# Shaping an antibody against a colicin D immunity protein domain

The target, a colicin D immunity protein domain-containing protein from Pedobacter ginsengisoli, perhaps just one domain of it: MQMIKVLDKIHLQKYLHLLSLLCSAKIEVAEFEELFMQIKADDEYWRSGMFDQKIAEVLDALFLDIRDY

The starting antibody Fv: VH: QVQLQQPGTDLVKPGASVKLSCKASGYTFTKSVVHWVKQRPGQGLEWIGNILPIIGLANQNEKFKNKATLTVDKSSSTAYMHLSSLTSEDSAVYYCAIEGIYFNYWGQGTTLTVSS VL: DIVMTQSQKFMSTSVGDRVSVTCKASQNINNFLAWYQQKPGQSPKALIYSASKRYSGVPDRFTGSGSGTDFTLTISDVQSEDLTEYFCEQQYELPLTFGGGTKLEIK

Predicted complex (target, then binder):
Amino acid sequence: MQMIKVLDKIHLQKYLHLLSLLCSAKIEVAEFEELFMQIKADDEYWRSGMFDQKIAEVLDALFLDIRDY
Amino acid sequence: QVQLQQPGTDLVKPGASVKLSCKASGYTFTKSVVHWVKQRPGQGLEWIGNILPIIGLANQNEKFKNKATLTVDKSSSTAYMHLSSLTSEDSAVYYCAIEGIYFNYWGQGTTLTVSS
Amino acid sequence: DIVMTQSQKFMSTSVGDRVSVTCKASQNINNFLAWYQQKPGQSPKALIYSASKRYSGVPDRFTGSGSGTDFTLTISDVQSEDLTEYFCEQQYELPLTFGGGTKLEIK
């Protein structure tokens, strides 16, 4: 069972929006990679370990899967 | 042919909950984003949220965070929106819309009437 | 929230004319702007994405332009079926937001 706390949902939105832009051809894979890395590098919530570990792992795996396409 | 099937109408009582469905066909369900939009006469279009079937996670407009919950069922290619604690202000047409690489299609909408 | 403003709620035009519907964003949204058409009693139909790109099946008479904060949907050679309502939508940041709409009416 996956439980997502309220703060995790709020801080996920910027990554999920970026993915939605990719899925709808508003940005290309190279743009997605650049923006994802920029947003992640500035993400104090992620850097401070605030995401549940399983959520952080899913985000990392999703980025790597998209990059390999 | 991409198609979205929504029930045409739903009539519910205040205080109840309802689960609206949006069944997709004619495309790969996991390669798109499903949006939900509310339209009331004179109120324009309001984005409720979207959900990405590939990972089953949703973005939601904060105005609807205590009202609407978005889910998908990949096996049936169906998106759902659960609306809780219904009031007359929830009476509206609710659209699902799918957005993919080469397409953006809207369902016919479900007209929800909340009436005592 | 980014406010999308369509300053003209109604515009009069004639079949065969050229008409421009405008949309202004409250902040820079780059080119993340879509246009929709909605006929009475029907669901919206997507016309334009990324400010200027047409979806497949959308007639060439529909042209999107602009970037940043000021956007325009231009309809050349207006047809009778084009006399309906048009909405812009920004897709730059959440929540996604729509303009209030512009109805094209026969002059």

The site ran along a target helix from Leu12 to Ser24 and into a loop carrying Lys26 and Glu28, with Ile55, Val58 and Leu62 forming a hydrophobic patch alongside. Numbering is sequential along each chain. Nothing here was made or tested; structures and outcomes alike were computed. Each trial modified the incumbent, the best design so far.

## Heavy-chain Gly100His, light-chain Tyr49Glu

The interface after these substitutions was predicted to be less stable. Gly100 had grazed target Cys23 and Ser24, and Tyr49 had rested against target Lys26. The variant had no reliable pose, so its contacts could not explain the result.

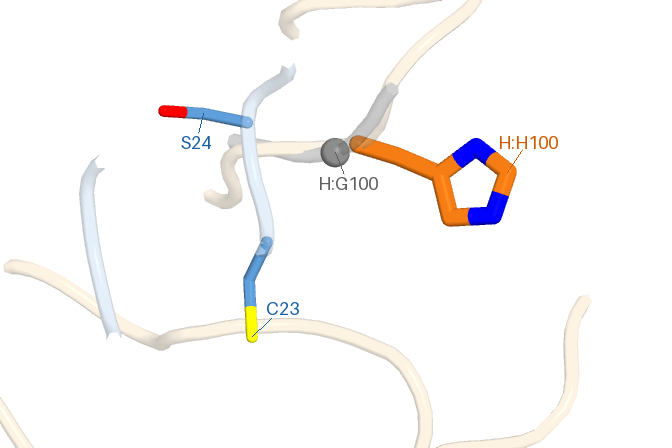
Heavy-chain Gly100His overlaid on the earlier pose near target Cys23 and Ser24, with the old side chain gray, the new orange and target residues blue. Here and below, any dashes link polar atoms that lie close in one sampled model; only those that persist from model to model count as bonds in the text.

## Heavy-chain Ile101Arg, light-chain Leu94Gln

Put simply, this pair made the modelled binder stick more tightly, and it became the incumbent. Arg101 kept isoleucine's backbone bond to target Cys23, adding a hydrogen bond to target Leu22's backbone and a salt bridge with target Glu28. Gln94 traded packing on target Gln13 for a hydrogen bond to target His17. Both plausibly supplied polar partners that hydrocarbon could not.

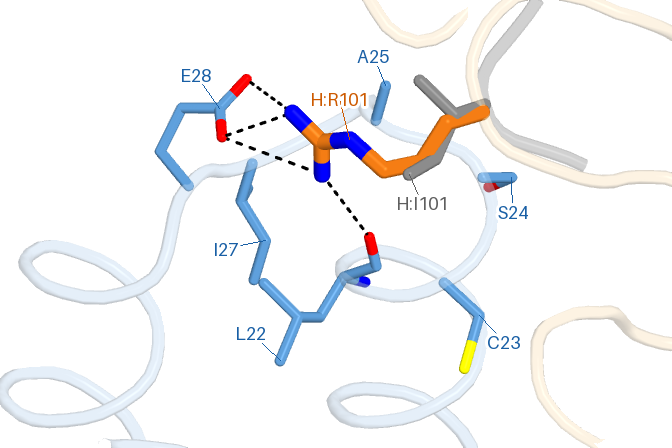
Heavy-chain Ile101Arg beside target Leu22, Cys23 and Glu28.

## Heavy-chain Leu57Phe, light-chain Phe32Ile

This variant was a roughly equivalent binder in the predictions, and the incumbent stayed. Phe57 reached beyond target Leu16 to target Ile4, Leu12 and Ile55, while Ile32 lost touch with target Ile27. Gain and loss may have cancelled.

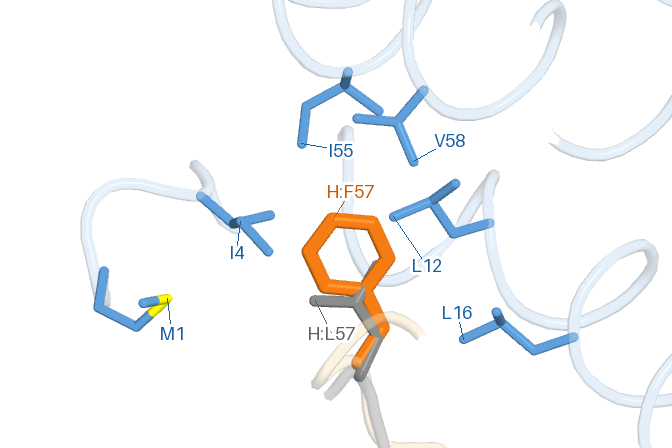
Heavy-chain Leu57Phe among target Ile4, Leu12, Leu16 and Ile55.

## Heavy-chain Tyr102Gly, light-chain Gln91Asp

Upon these substitutions, the complex was expected to form more readily, and both were kept. Gly102 gave up tyrosine's packing on target Ala25. Asp91 retained the backbone bond to target His17 and added a salt bridge with target Lys26, the likelier source of the gain.

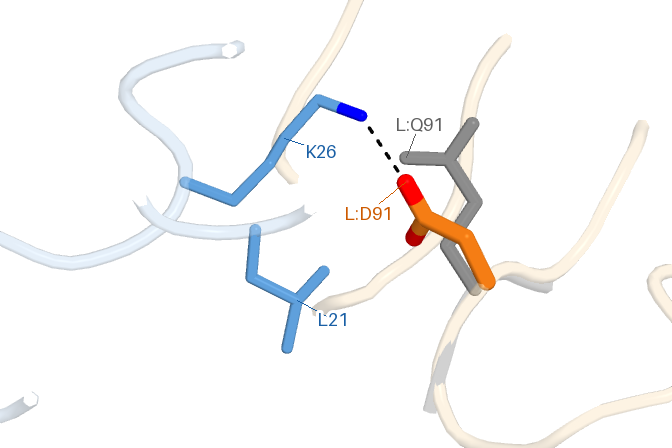
Light-chain Gln91Asp near target Leu21 and Lys26.

## Heavy-chain Thr28Gly, light-chain Glu93Thr

The computed interface after this pair was more stable, giving a new incumbent. Position 28 made no lasting target contact before or after, and position 93 only brushed target His17. The contacts did not explain the improvement.

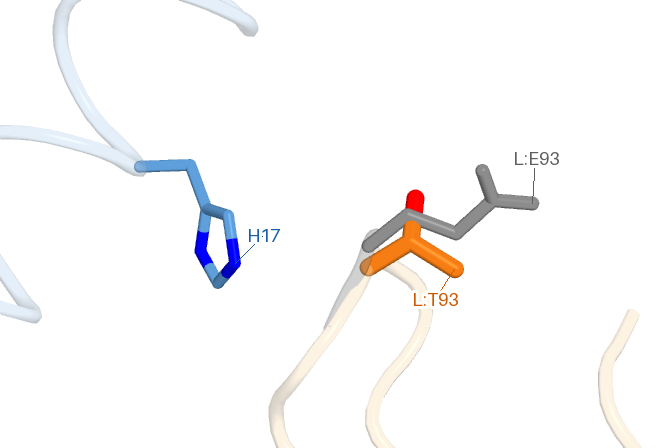
Light-chain Glu93Thr beside target His17.

## Heavy-chain Gly100Tyr, light-chain Phe32Lys

These substitutions made the binder stick far less tightly in the model. Tyr100 merely skimmed target Cys23. Lys32 surrendered phenylalanine's packing on target Leu21, Lys26 and Ile27, and heavy-chain Arg101 lost its salt bridge. A positive charge beside target Lys26 was probably unwelcome.

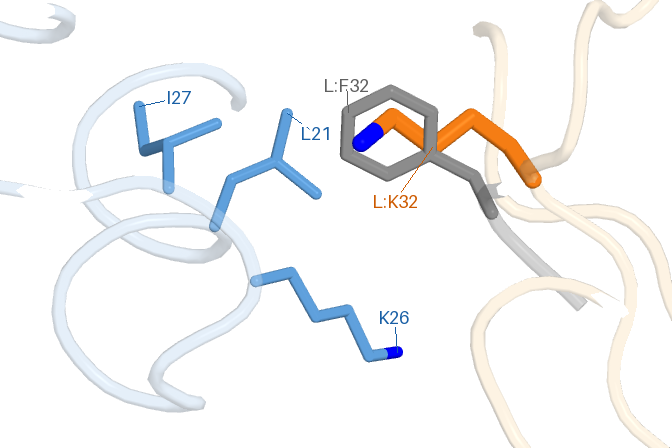
Light-chain Phe32Lys near target Leu21, Lys26 and Ile27.

## Heavy-chain Leu57Thr, light-chain Phe32Tyr

Set against the incumbent, this variant was a far weaker predicted binder. The pose changed: Thr57 left target Leu16, and Tyr32 lay against target Lys5 and hydrogen-bonded to target Asp52. Small, polar threonine may have been a poor anchor for the hydrophobic patch.

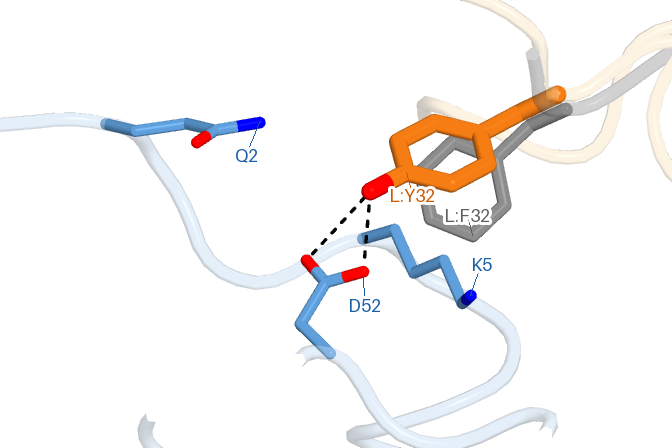
Light-chain Phe32Tyr near target Lys5 and Asp52, with the old binder overlaid on the new pose.

## Heavy-chain Asn59Phe, light-chain Phe32Trp

With this pair, the modelled complex formed far less readily. Phe59 lost asparagine's hydrogen bond to the backbone of target Gln13 and its packing on target Leu16. Trp32 held on to target Leu21 alone. Larger rings had apparently fitted less well.

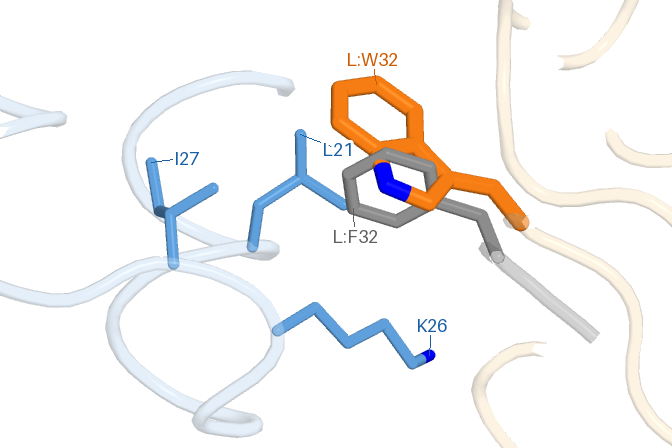
Light-chain Phe32Trp beside target Leu21, Lys26 and Ile27.

## Light-chain Asp91Gln and Gln94Ile

The interface after these substitutions was predicted to be far less stable. The antibody shifted, both positions leaving target His17 for the region of target Val6. Removing the salt bridge to target Lys26 and the side-chain bond to His17 together may have loosened the original pose.

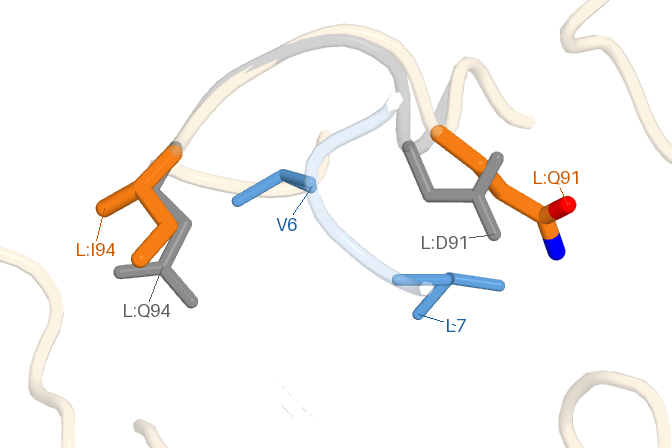
Light-chain Asp91Gln and Gln94Ile near target Val6 and Leu7, with the old binder overlaid on the new pose.

## Heavy-chain Arg101Val, light-chain Tyr92Leu

This pair left the binder sticking about as before in the predictions, and it was not adopted. Val101 lost the salt bridge to target Glu28 but kept the backbone bond to target Cys23; Leu92 kept its own to target His17. Arginine's charge therefore seemed dispensable here.

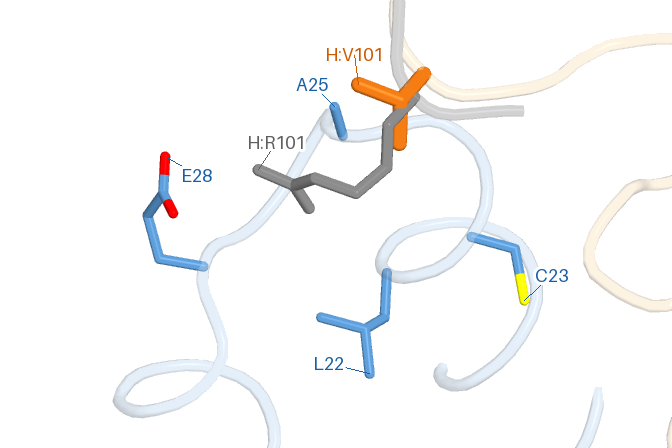
Heavy-chain Arg101Val beside target Cys23, Ala25 and Glu28.

## Heavy-chain Glu99Val, light-chain Thr93Gly

This variant was computed to be a far weaker binder, with no trustworthy pose. Glu99 had packed on target Ser24 and paired with target Lys26, whereas Thr93 had scarcely met the target. Losing the acid was the more obvious suspect, though it was not tested alone.

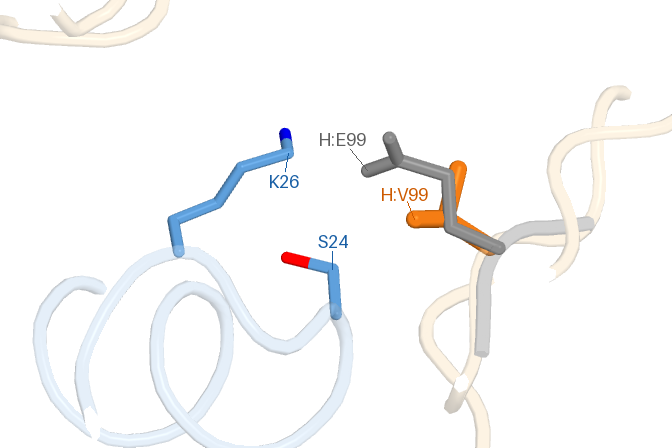
Heavy-chain Glu99Val overlaid on the earlier pose near target Ser24 and Lys26.

## Heavy-chain Asn59Leu and Gly100Ser

Upon these substitutions, the predicted complex formed less readily. Leu59 packed on target Gln13, Leu16 and His17 but could not hydrogen-bond to Gln13's backbone, and Ser100 gained nothing over glycine. Extra packing apparently did not make up for the lost bond.

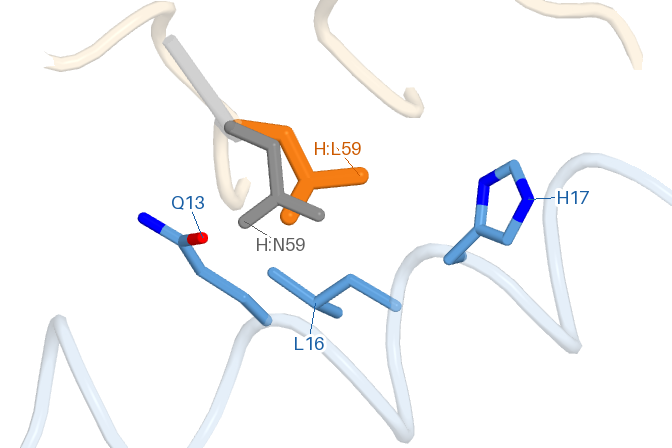
Heavy-chain Asn59Leu against target Gln13, Leu16 and His17.

## Light-chain Asp91Tyr and Gln94Ile

The modelled interface was about as stable as before, so the incumbent remained. Tyr91 replaced the salt bridge with packing on target Leu21 and Lys26, and Ile94 packed on target Gln13 and His17 without a hydrogen bond. Only position 91 differed from the earlier Gln91 and Ile94 variant, suggesting that a ring could stand in for the charge where an amide could not.

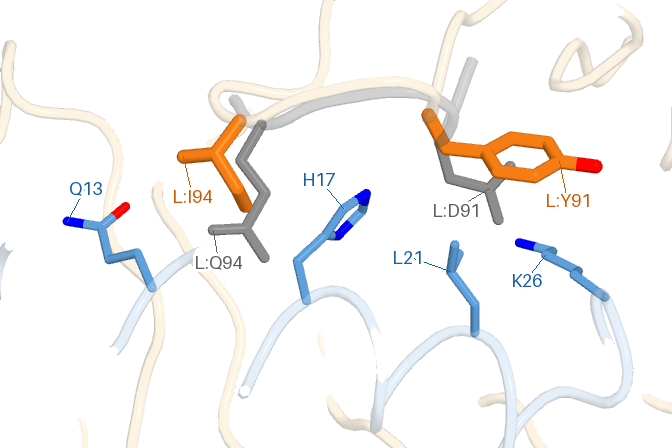
Light-chain Asp91Tyr and Gln94Ile among target Gln13, His17, Leu21 and Lys26.

## Heavy-chain Asn59Lys and Arg101Thr, light-chain Ser50Thr

Together, these were expected to make the binder stick far less tightly. Lys59 lost the bond to target Gln13. Thr101 lost the salt bridge and, unlike valine, the backbone bond to target Cys23. Thr50's closer packing on target Lys26 evidently could not compensate.

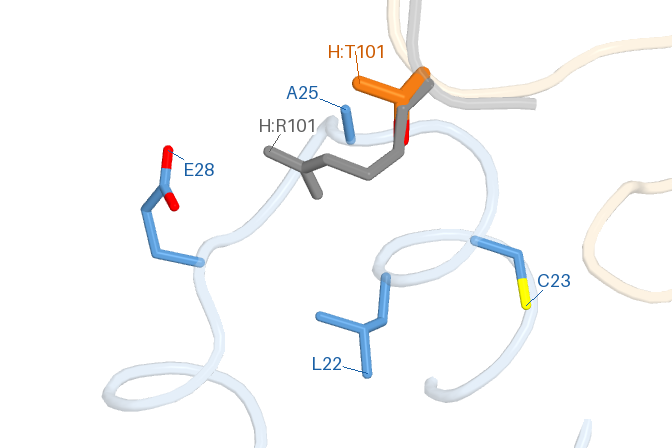
Heavy-chain Arg101Thr near target Cys23, Ala25 and Glu28.

## Heavy-chain Ile55Leu and Leu57Trp, light-chain Phe32Val

This variant was a stronger predicted binder and became the incumbent. Trp57 spread from target Leu16 across target Ile4, Leu12, Ile55 and Val58, plausibly burying more of the hydrophobic patch. Heavy-chain Leu55 kept only target Leu19, and Val32 drew back from target Leu21 and Lys26. Light-chain Asp91 gained a further hydrogen bond to target His17, while light-chain Tyr92 and Gln94 lost theirs.

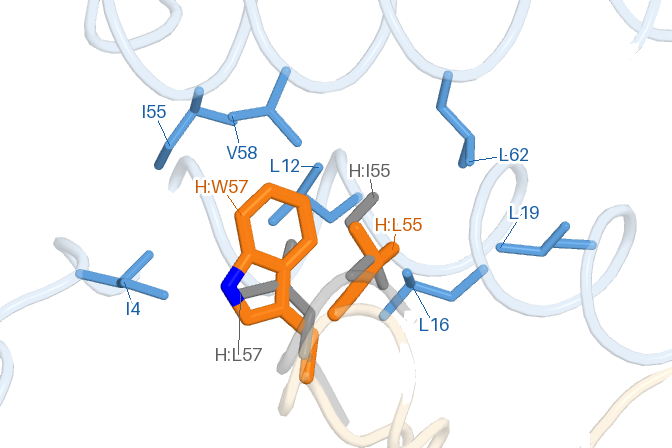
Heavy-chain Leu57Trp and Ile55Leu among target Ile4, Leu12, Leu16, Leu19, Ile55 and Val58.

## Light-chain Asp91Gln and Gln94Leu

With these substitutions, the computed complex formed less readily. Gln91 offered target Lys26 a neutral hydrogen bond in place of a salt bridge, probably a poor exchange. Leu94 added packing on target Gln13, but heavy-chain Asn59 lost its bond there.

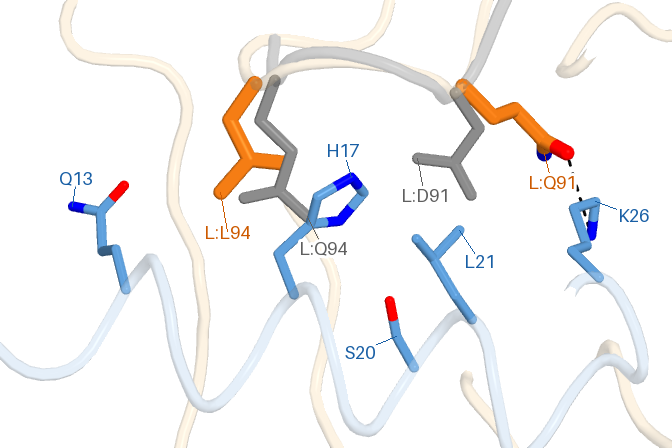
Light-chain Asp91Gln and Gln94Leu near target Gln13, His17 and Lys26.

## Heavy-chain Trp57Leu, light-chain Asp91Tyr and Gln94Ile

The interface after this combination was predicted to be less stable. Leu57 reached only target Leu16, while Tyr91 and Ile94 again swapped polar contacts for packing. That light-chain pair had been neutral on an earlier incumbent, which pointed to the missing tryptophan without proving it responsible.

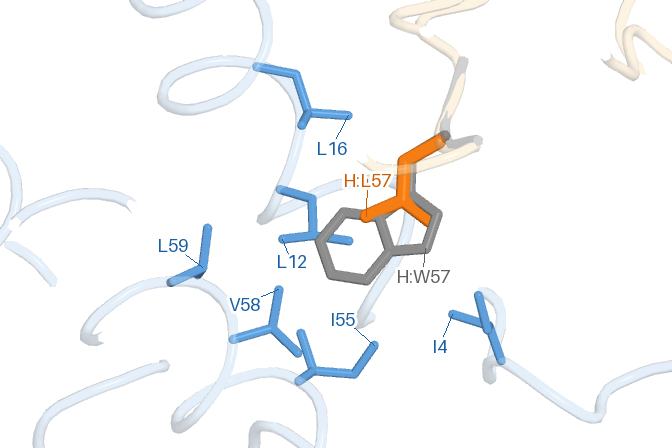
Heavy-chain Trp57Leu beside target Ile4, Leu12, Leu16, Ile55 and Val58.

## The best design

The best design emerged from the trial that introduced Trp57. It carried heavy-chain Thr28Gly, Ile55Leu, Leu57Trp, Ile101Arg and Tyr102Gly, with light-chain Phe32Val, Gln91Asp, Glu93Thr and Leu94Gln. It was predicted to bind far better than the start, with a confidently modelled interface.

Its sequence: VH: QVQLQQPGTDLVKPGASVKLSCKASGYGFTKSVVHWVKQRPGQGLEWIGNILPILGWANQNEKFKNKATLTVDKSSSTAYMHLSSLTSEDSAVYYCAIEGRGFNYWGQGTTLTVSS VL: DIVMTQSQKFMSTSVGDRVSVTCKASQNINNVLAWYQQKPGQSPKALIYSASKRYSGVPDRFTGSGSGTDFTLTISDVQSEDLTEYFCEQDYTQPLTFGGGTKLEIK

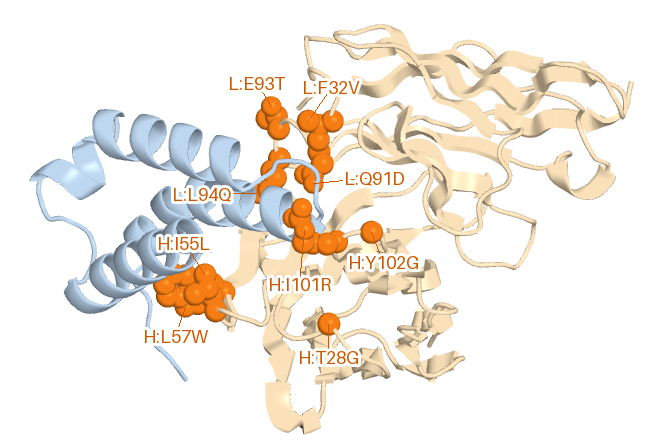
The whole final complex, target pale blue and binder pale orange, with side chains that differ from the start as orange spheres.

## What this target wanted

Because substitutions came in groups, these lessons were inferences. The predictions favored a large aromatic at heavy-chain 57 over the patch around target Leu16, with hydrophobic heavy-chain 33, 52 and 55 covering target Leu19 and Ser20. They favored acids at heavy-chain 99 and light-chain 91 for target Lys26, although tyrosine could serve at 91.

Along the target helix, they favored heavy-chain Asn59 bonding to Gln13's backbone and light-chain Gln94 against His17. At heavy-chain 101, arginine reached target Glu28, but keeping the backbone bond to target Cys23 seemed to matter more.

The predictions went against variants that replaced heavy-chain Asn59, Glu99 or Gly100, put threonine at heavy-chain 57 or 101, or restored glutamine at light-chain 91. At light-chain 32, they tolerated phenylalanine, isoleucine and valine, while lysine, tyrosine and tryptophan appeared only in designs expected to bind far more weakly.